# Reshaping a minibinder against a bacterial Rrf2 family regulator

The surface that this binder covered in the models lies on a bacterial transcriptional regulator of the Rrf2 family. It is built from helices and neighbouring loops, where acidic and basic side chains mingle with alanines, leucines and a phenylalanine. The binder was a three-helix protein of 69 residues. All structures and outcomes here were computed, with each change judged by how its predicted complex scored, and none was measured.

Target sequence: MQLTMHTDYALRVLLYLAHFPDRRIGTREISTAYGISKNHLVRVVQTLAENGFVHATVGRSGGVELRRAPKDICIGDVVRATEASFRLVECHDAVNNTCPIVPVCGLKGLLDTALAAFLAELDKQTLASLVEPRSRGKFVQLVSH

Starting binder sequence: SRRRYRRKIRRLARRAFRMIRRLVRSGKMSPVMAEHYRRYIRRLARQGMAGALNNAINIFSQLLYQEAQ

Folding the sequences together gives this model.
């Protein structure tokens, strides 16, 4: 299983914003800090704003900021909002499934249980748990030029 | 108003729960995954996240109707 680039970048945006809670952050700053495409970040920020994780303001003094406190941002919820589907094997795709043993196959049930466990682990974490005071100074140093 | 917004949130959450029920009854979502999505919908509703509730409904609609055709 591989999370999409969209989800990876969404988590990185939220992590960055959580380390700089007192100001709006331009997408160019985040693009430069992580070395990722500004065009991808614009789409990611739009998804996060539509789902209520960030507030984005246009214009010269515009930028992106968290709309919710980091302690209220569940990591599993971000992943669910940014992943369209979780396919592990052919039988997770009911339209394109060609497996002949689907009616009696326990594999789908096992993999659904594994996917549920993956999400359950992410649900134990908030954005706040990823931004510890001790590591904040190092993060700021690493992204500052 | 905050009262109208809370009614919108409750309406969106109820719609999402009905769609999860349909997905389970049609065999398109396992009971295990349905329980995890119900927890997600409850969290979104508690936090007043109308945009995320709409997104979840859109995802569930794609699962229900694309695969039904």
């Amino acid at each position: 299983m591989q999370l999409t680039m969209h989800t990876d970048y969404a988590l990185r945006v939220l992590l960055y914003l959580a380390h700089f809670p007192d100001r709006r952050i331009g997408t160019r700053e985040i693009s430069t800090a992580y070395g990722i495409s500004k065009n991808h970040l614009v789409r990611v920020v739009q998804t996060l704003a539509e789902n209520g994780f960030v507030h984005a303001t246009v214009g010269r003094s515009g930028g992106v900021e968290l709309r919710r406190a980091p302690k209220d941002i569940c990591i599993g919820d971000v992943v669910r909002a940014t992943e369209a589907s979780f396919r592990l094997v052919e039988c997770h795709d009911a339209v394109n499934n060609t497996c002949p043993i689907v009616p009696v196959c326990g594999l789908k049930g096992l993999l659904d249980t594994a996917l549920a466990a993956f999400l359950a682990e992410l649900d134990k974490q908030t954005l706040a748990s990823l931004v510890e005071p001790r590591s904040r100074g190092k993060f700021v140093q690493l992204v500052s030029h | 108003s905050r009262r109208r917004y809370r009614r919108k949130i409750r309406r969106l959450a109820r719609r999402a729960f009905r769609m999860i029920r349909r997905l389970v009854r049609s065999g398109k979502m396992s009971p295990v995954m349905a329980e995890h999505y119900r927890r997600y919908i409850r969290r979104l509703a508690r936090q007043g996240m109308a945009g995320a509730l709409n997104n979840a409904i859109n995802i569930f609609s794609q699962l229900l109707y694309q695969e039904a055709q």

In the starting model, the binder's second helix ran from the target's Leu115, Ala116 and Ala120 past a charged cluster of Asp77, Arg80 and Asp123. The following loop and third helix met the target around Asn51, Phe53, Arg68 and Ala81. Each candidate carried one or two swaps in the binder and was compared with the working design, the best found up to that point.

## Y40E

Tyr40, in the binder's second helix, rested against the target's Asp77 and Arg80. With glutamate in its place, the modelled interface deteriorated sharply, and the swap was discarded. No reliable binding arrangement emerged. Glutamate might have paired with Arg80, but it probably suffered from bringing a negative charge close to Asp77 while giving up the ring's broad surface.

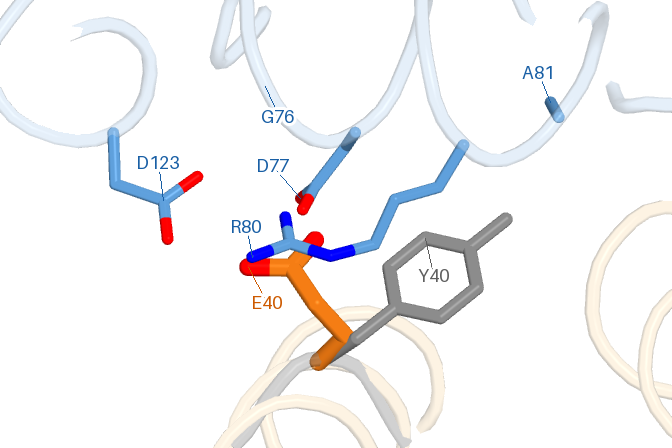
Y40E overlaid on the earlier design's pose near target Asp77 and Arg80, with the old side chain gray, the new one orange and target residues blue. These views use one predicted model apiece and draw its polar contacts as dashes; the text goes by what most predictions agree on, which may be fewer bonds.

## R43E

One helical turn along, binder Arg43 formed salt bridges with the target's Asp77 and Asp123 and touched Cys74, despite the like charge of target Arg80 nearby. Predicted binding was far weaker with glutamate, so arginine stayed. The complex could not be modelled with confidence, plausibly because reversing the charge turned attraction to the aspartates into repulsion.

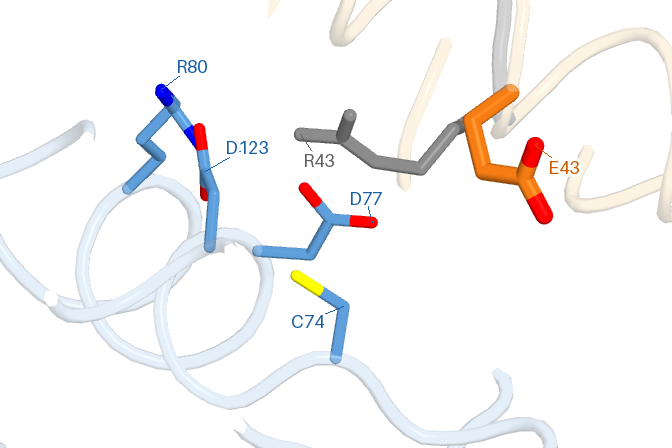
R43E laid onto the earlier pose, among target Cys74, Asp77, Arg80 and Asp123.

## Y37E/I59K

Binder Tyr37 leaned on the target's Arg80, while Ile59, in the third helix, only grazed Arg80, Glu83 and Ala84. The modelled interface improved, and both swaps entered the working design.

Glu37 formed a salt bridge with Arg80. Lys59 hydrogen-bonded to the target backbone at Arg80, Ala81 and Glu83 and lay against Ala84. Elsewhere, binder Met33 gained target Leu119 and Met49 gained Gly52, while Asn55 lost some contact with Asn51. Both new side chains seemed to suit their surroundings, an acid meeting a base and an amino group meeting backbone oxygens, but the credit could not be divided between them.

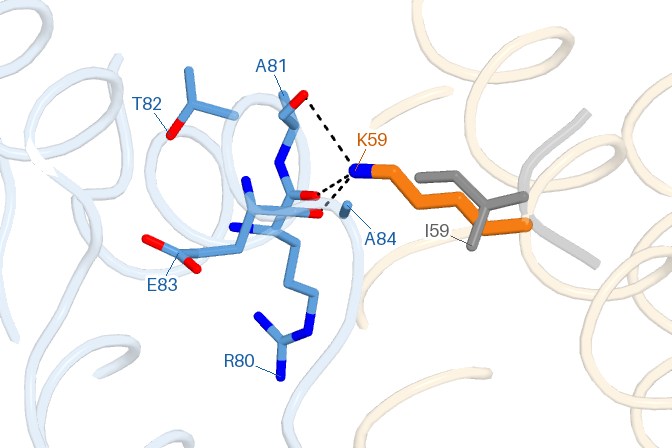
I59K beside the target stretch from Arg80 to Ala84.

## R43L

Leucine next replaced binder Arg43, which still bridged the target's Asp77 and Asp123. This candidate was greatly inferior by the score and was dropped. It had no dependable placement on the target. Leucine avoided any repulsion from target Arg80, but that was apparently poor compensation for losing the salt bridges.

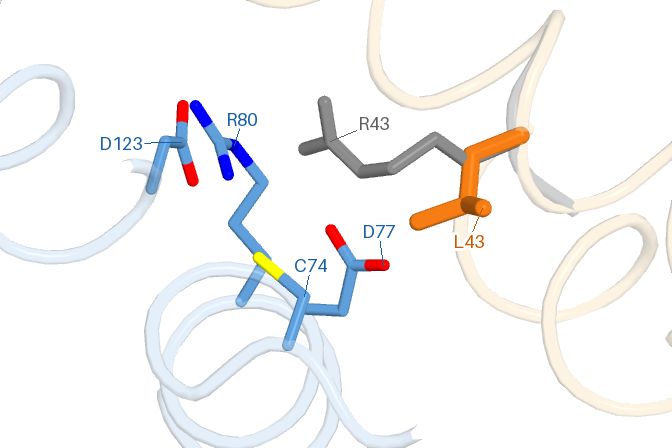
R43L superimposed on the earlier pose, facing target Asp77, Arg80 and Asp123.

## A52M/E67F

These swaps lay in the binder's third helix, where Ala52 touched target Asn51 and Glu67 touched target Ala94. Together they were expected to hurt binding badly, and neither was kept. The prediction gave no trustworthy complex. Methionine may have crowded a space suited to alanine, but the phenylalanine could also have been responsible.

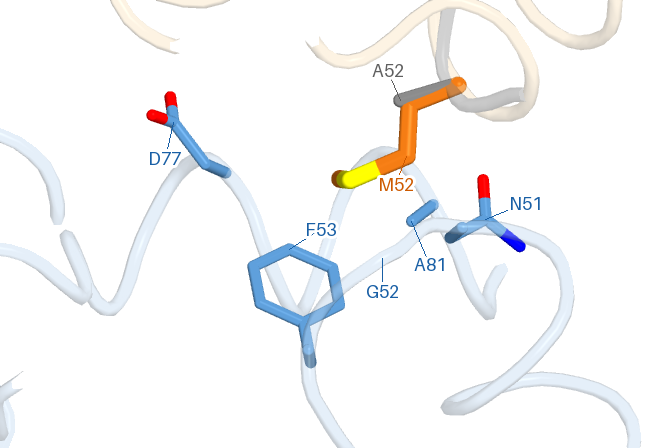
A52M placed on the earlier pose, near target Asn51, Gly52, Phe53 and Ala81.

## Y40F

This swap removed the hydroxyl from binder Tyr40, whose side chain lay against target Asp77 and Arg80. Predicted binding was essentially unchanged, and tyrosine remained. Phenylalanine met the same residues, which suggested that the ring provided the useful contact and the hydroxyl added little.

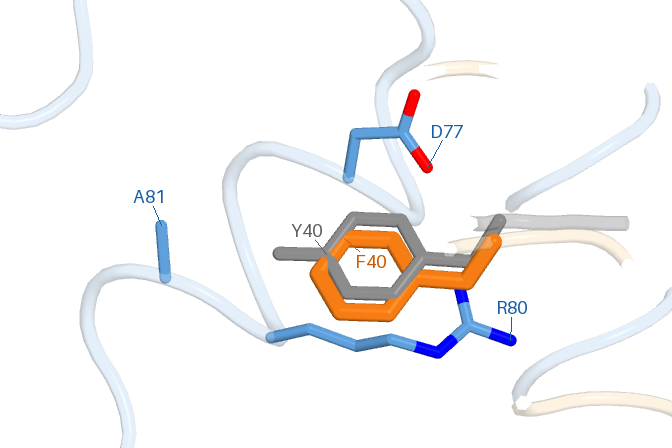
Y40F next to target Asp77, Arg80 and Ala81.

## Q66K

Near the binder's C-terminus, Gln66 brushed the target loop at Ala94 and Val95. Lysine scored about the same and was not adopted. It touched Val95, and binder Ser30 made contact with target Asp112. The new positive charge found no salt-bridge partner, which may explain its lack of effect.

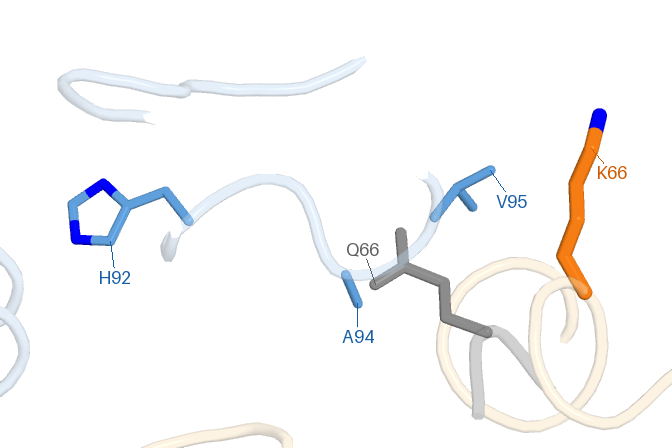
Q66K by target His92, Ala94 and Val95.

## M49F

Met49, in the loop between the binder's second and third helices, nestled against target Gly52, Phe53 and Arg68. Phenylalanine made the modelled interface much worse, so methionine was retained. The variant's position on the target was left uncertain. Both side chains are hydrophobic, but a rigid ring probably could not follow a contour that flexible methionine could.

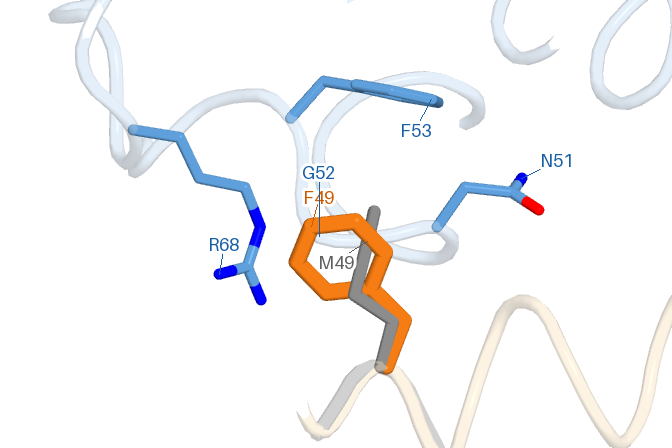
M49F overlaid on the earlier pose, with target Asn51, Gly52, Phe53 and Arg68.

## K59N

Binder Lys59 donated hydrogen bonds to the target backbone at Arg80, Ala81 and Glu83 and touched Ala84. Changing it to asparagine weakened predicted binding severely, and the lysine stayed. No convincing complex was obtained. Asparagine can also donate hydrogen bonds, but it is short and neutral, so reach and charge probably mattered. This supported a role for Lys59 in the working design without showing how much of the earlier gain it had supplied.

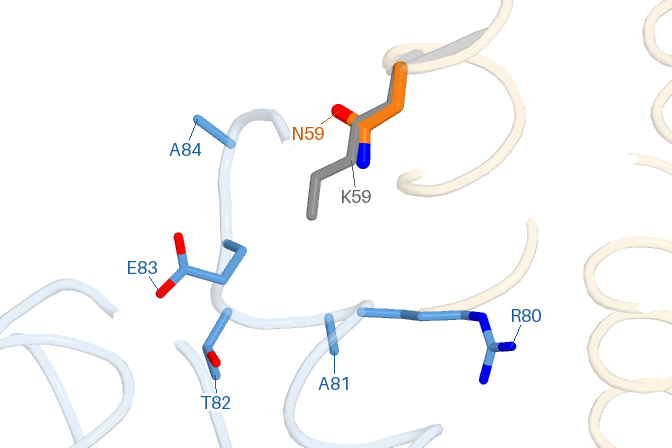
K59N set on the earlier pose, alongside target Arg80, Ala81, Glu83 and Ala84.

## H36T

His36, in the binder's second helix, lay against target Ala120. The threonine candidate was superior by the score and became the working design.

Thr36 itself made only glancing contact with target Arg80 and Ala116. Around it, binder Ser30 gained target Asp112 and Val32 gained Ala116, while Met33 lost Leu119. Threonine may have let this end of the helix settle differently, though the contacts offered no clear explanation for the gain.

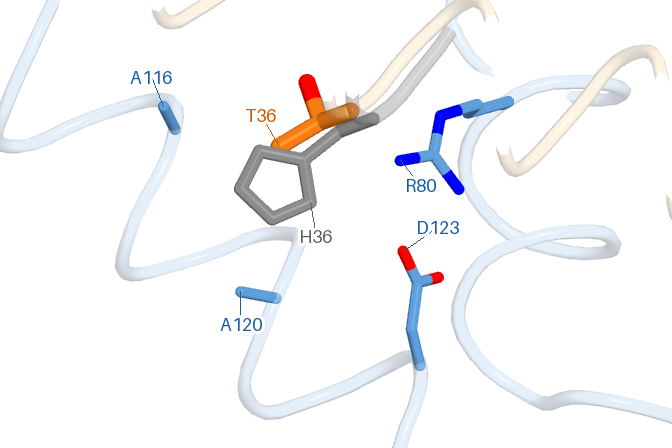
H36T amid target Arg80, Ala116, Ala120 and Asp123.

## E67Q

Binder Glu67 had no persistent target contact in this working design. Replacing it with glutamine left the modelled interface about level, and the swap was not carried forward. Glutamine found no lasting partner either, so the charge here seemed to matter little.

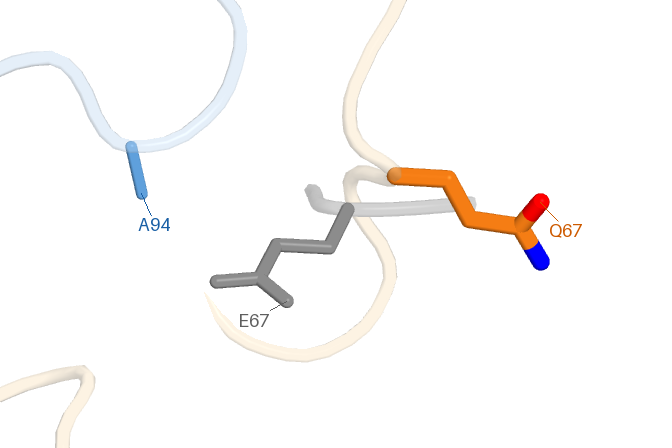
E67Q near target Ala94.

## T36N

Asparagine was substituted for binder Thr36, which lightly touched target Arg80 and Ala116. Predicted binding fell steeply, and threonine was kept. The variant could not be placed reliably. Such light contacts did not account for so large a loss, but since histidine had also been workable, a small polar side chain was evidently not the whole requirement.

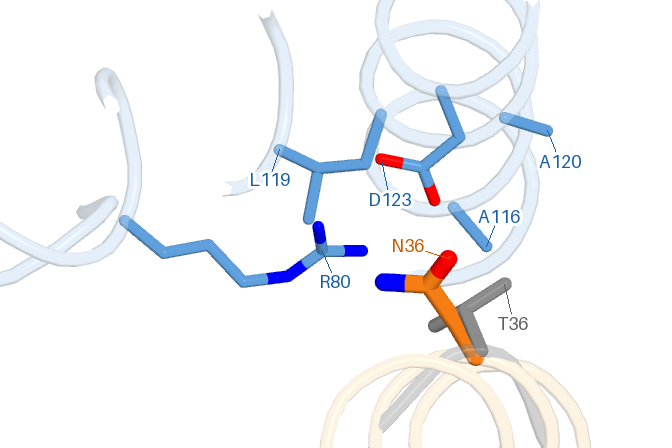
T36N laid onto the earlier pose, near target Arg80, Ala116, Leu119 and Ala120.

## Q66Y

Binder Gln66, by now resting on target Ala94 and Val95, was changed to tyrosine. The score hardly moved, and glutamine stayed. Tyrosine held no consistent contact with the target, which implied that touching this loop from position 66 was worth little.

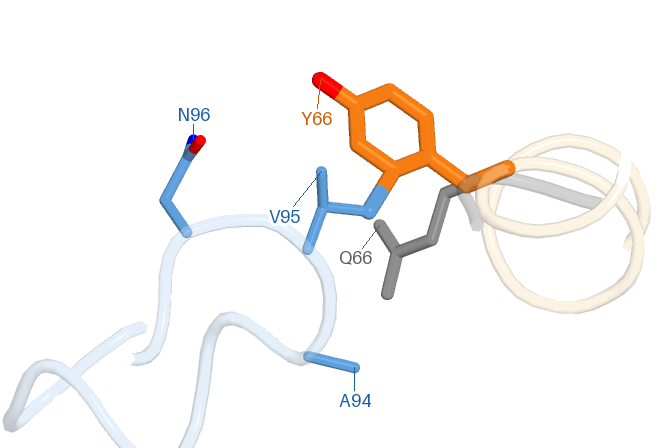
Q66Y beside target Ala94, Val95 and Asn96.

## Q66I

Isoleucine was then tried in place of the same Gln66, next to target Ala94 and Val95. It was expected neither to help nor to hurt, and was set aside. Ile66 met Val95, a reasonable hydrophobic pairing, but the site was probably too peripheral to reward it.

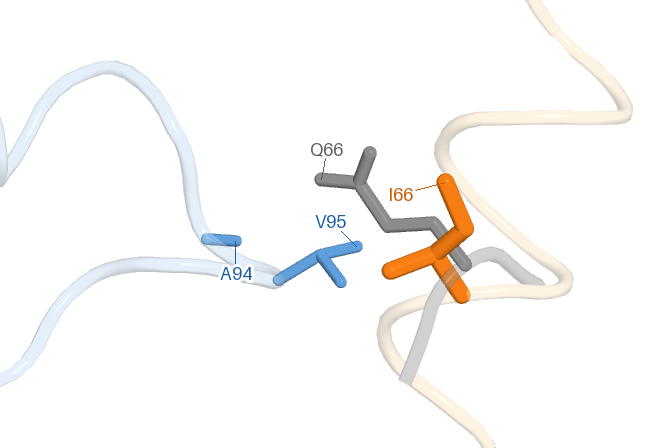
Q66I with target Ala94 and Val95.

## Y40H

Histidine replaced binder Tyr40 against the target's Asp77 and Arg80. Predicted binding was stronger, and His40 joined the working design.

The smaller ring kept both contacts and added a hydrogen bond to Asp77. Binder Leu44 also reached Asp77, Glu37 fitted more closely against target Arg80, and Met33 regained Leu119, although Val32 lost Ala116. A consistent reading of this position was that it favored a ring, as tyrosine and phenylalanine provided and glutamate did not, and did better still when a ring nitrogen could bond to the aspartate.

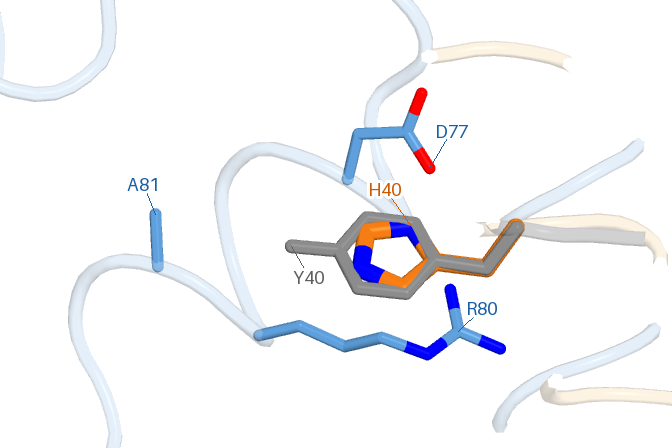
Y40H against target Asp77, Arg80 and Ala81.

## R43F

In the new working design, binder Arg43 touched target Cys74 and formed salt bridges with Asp77 and Asp123. With phenylalanine, the modelled interface deteriorated heavily, and the candidate was rejected. No credible binding arrangement was found. As with leucine, hydrophobic bulk seemed unable to replace a charged group between the aspartates.

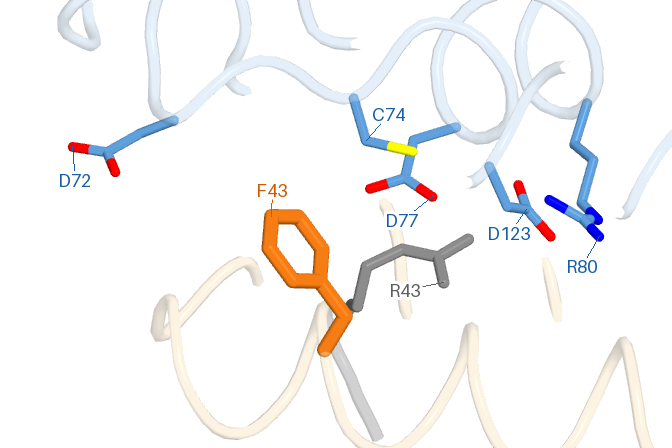
R43F among target Cys74, Asp77, Arg80 and Asp123.

## G48W

Binder Gly48, in the loop just before Met49, made only slight contact with target Arg68. Tryptophan was far inferior by the score, so glycine remained. The model of the complex was unreliable. Glycine can adopt backbone angles that other residues resist, so the swap may have distorted the loop that positions Gln47 and Met49, although the contacts could not establish this.

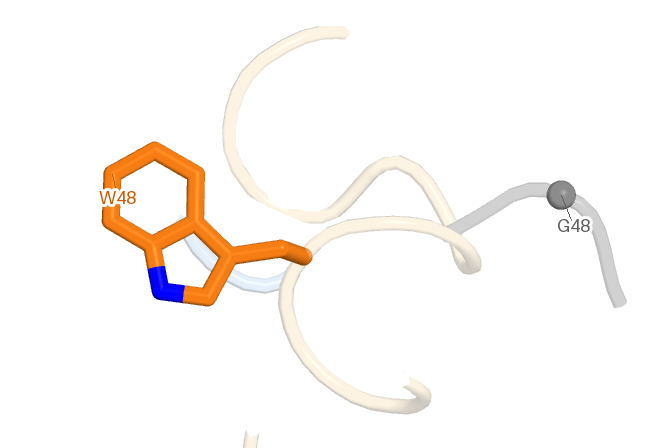
G48W overlaid on the earlier pose, with no target residue close enough to be drawn.

## R43K

This swap kept the positive charge of binder Arg43, the partner of target Asp77 and Asp123. Predicted binding was much weaker, and arginine was retained.

Lys43 touched Cys74 and kept the salt bridge to Asp77, but lost the one to Asp123. Arginine's broad guanidinium group can donate hydrogen bonds in several directions, whereas lysine ends in a compact amino group. The position therefore seemed to need a side chain that could engage both aspartates at once, which none of the replacements did.

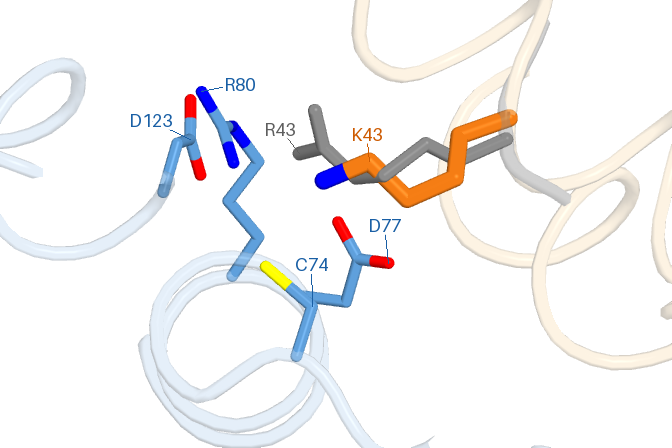
R43K with target Cys74, Asp77, Arg80 and Asp123.

## K8R/F17L

Lys8 and Phe17 belonged to the binder's first helix, and neither had a sustained contact with the target. The double swap made no appreciable difference to the modelled interface and was not kept. The new residues also stayed clear of the target, which probably explained the result, while binder Arg43 gained some contact with target Asp77.

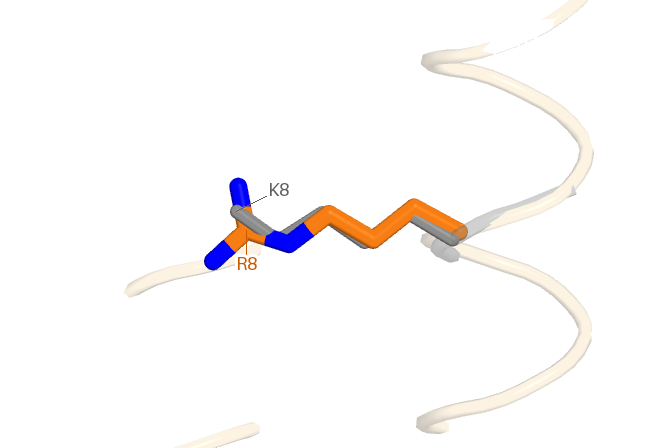
K8R, with no target residue near enough to be shown.

## The resulting design

The best design overall carried H36T/Y37E/Y40H/I59K. Its predicted binding was far stronger than that of the starting binder, and its interface was modelled with confidence.

Final binder sequence: SRRRYRRKIRRLARRAFRMIRRLVRSGKMSPVMAETERRHIRRLARQGMAGALNNAINKFSQLLYQEAQ

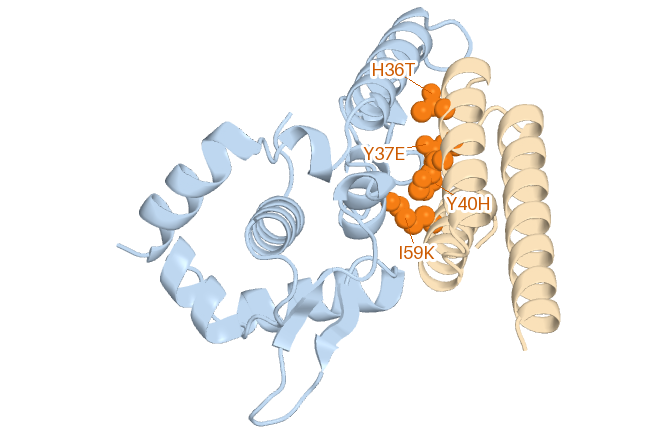
The whole final complex, with the target pale blue, the binder pale orange and the side chains that differ from the start as orange spheres.

## What the target wants from a binder

The predictions favored a binder matched closely to the target's charged cluster. That meant arginine at binder position 43 to span Asp77 and Asp123, and a ring at 40, preferably histidine for its hydrogen bond to Asp77. Glutamate at 37, paired with target Arg80, and lysine at 59, reaching the target backbone at Arg80 and Glu83, were favored as a pair. Threonine was the best residue tried at 36, for unclear reasons.

Around this centre, the models favored keeping glycine at 48 and flexible methionine at 49, against target Gly52, Phe53 and Arg68. Further contacts came from binder Met33 on target Leu115, Ala116 and Leu119, Leu44 on Asp77, and the hydrogen bonds of Gln47 to Arg68 and Asp72 and of Asn55 to Asn51 and Ala81, though none of these residues was varied. Binder position 66 accepted varied chemistry, and the mild changes at 67, 8 and 17 were neutral.

The predictions argued against glutamate at 40, any tested replacement of Arg43, asparagine at 36 or 59, aromatic rings at 48 or 49, and methionine at 52 combined with phenylalanine at 67.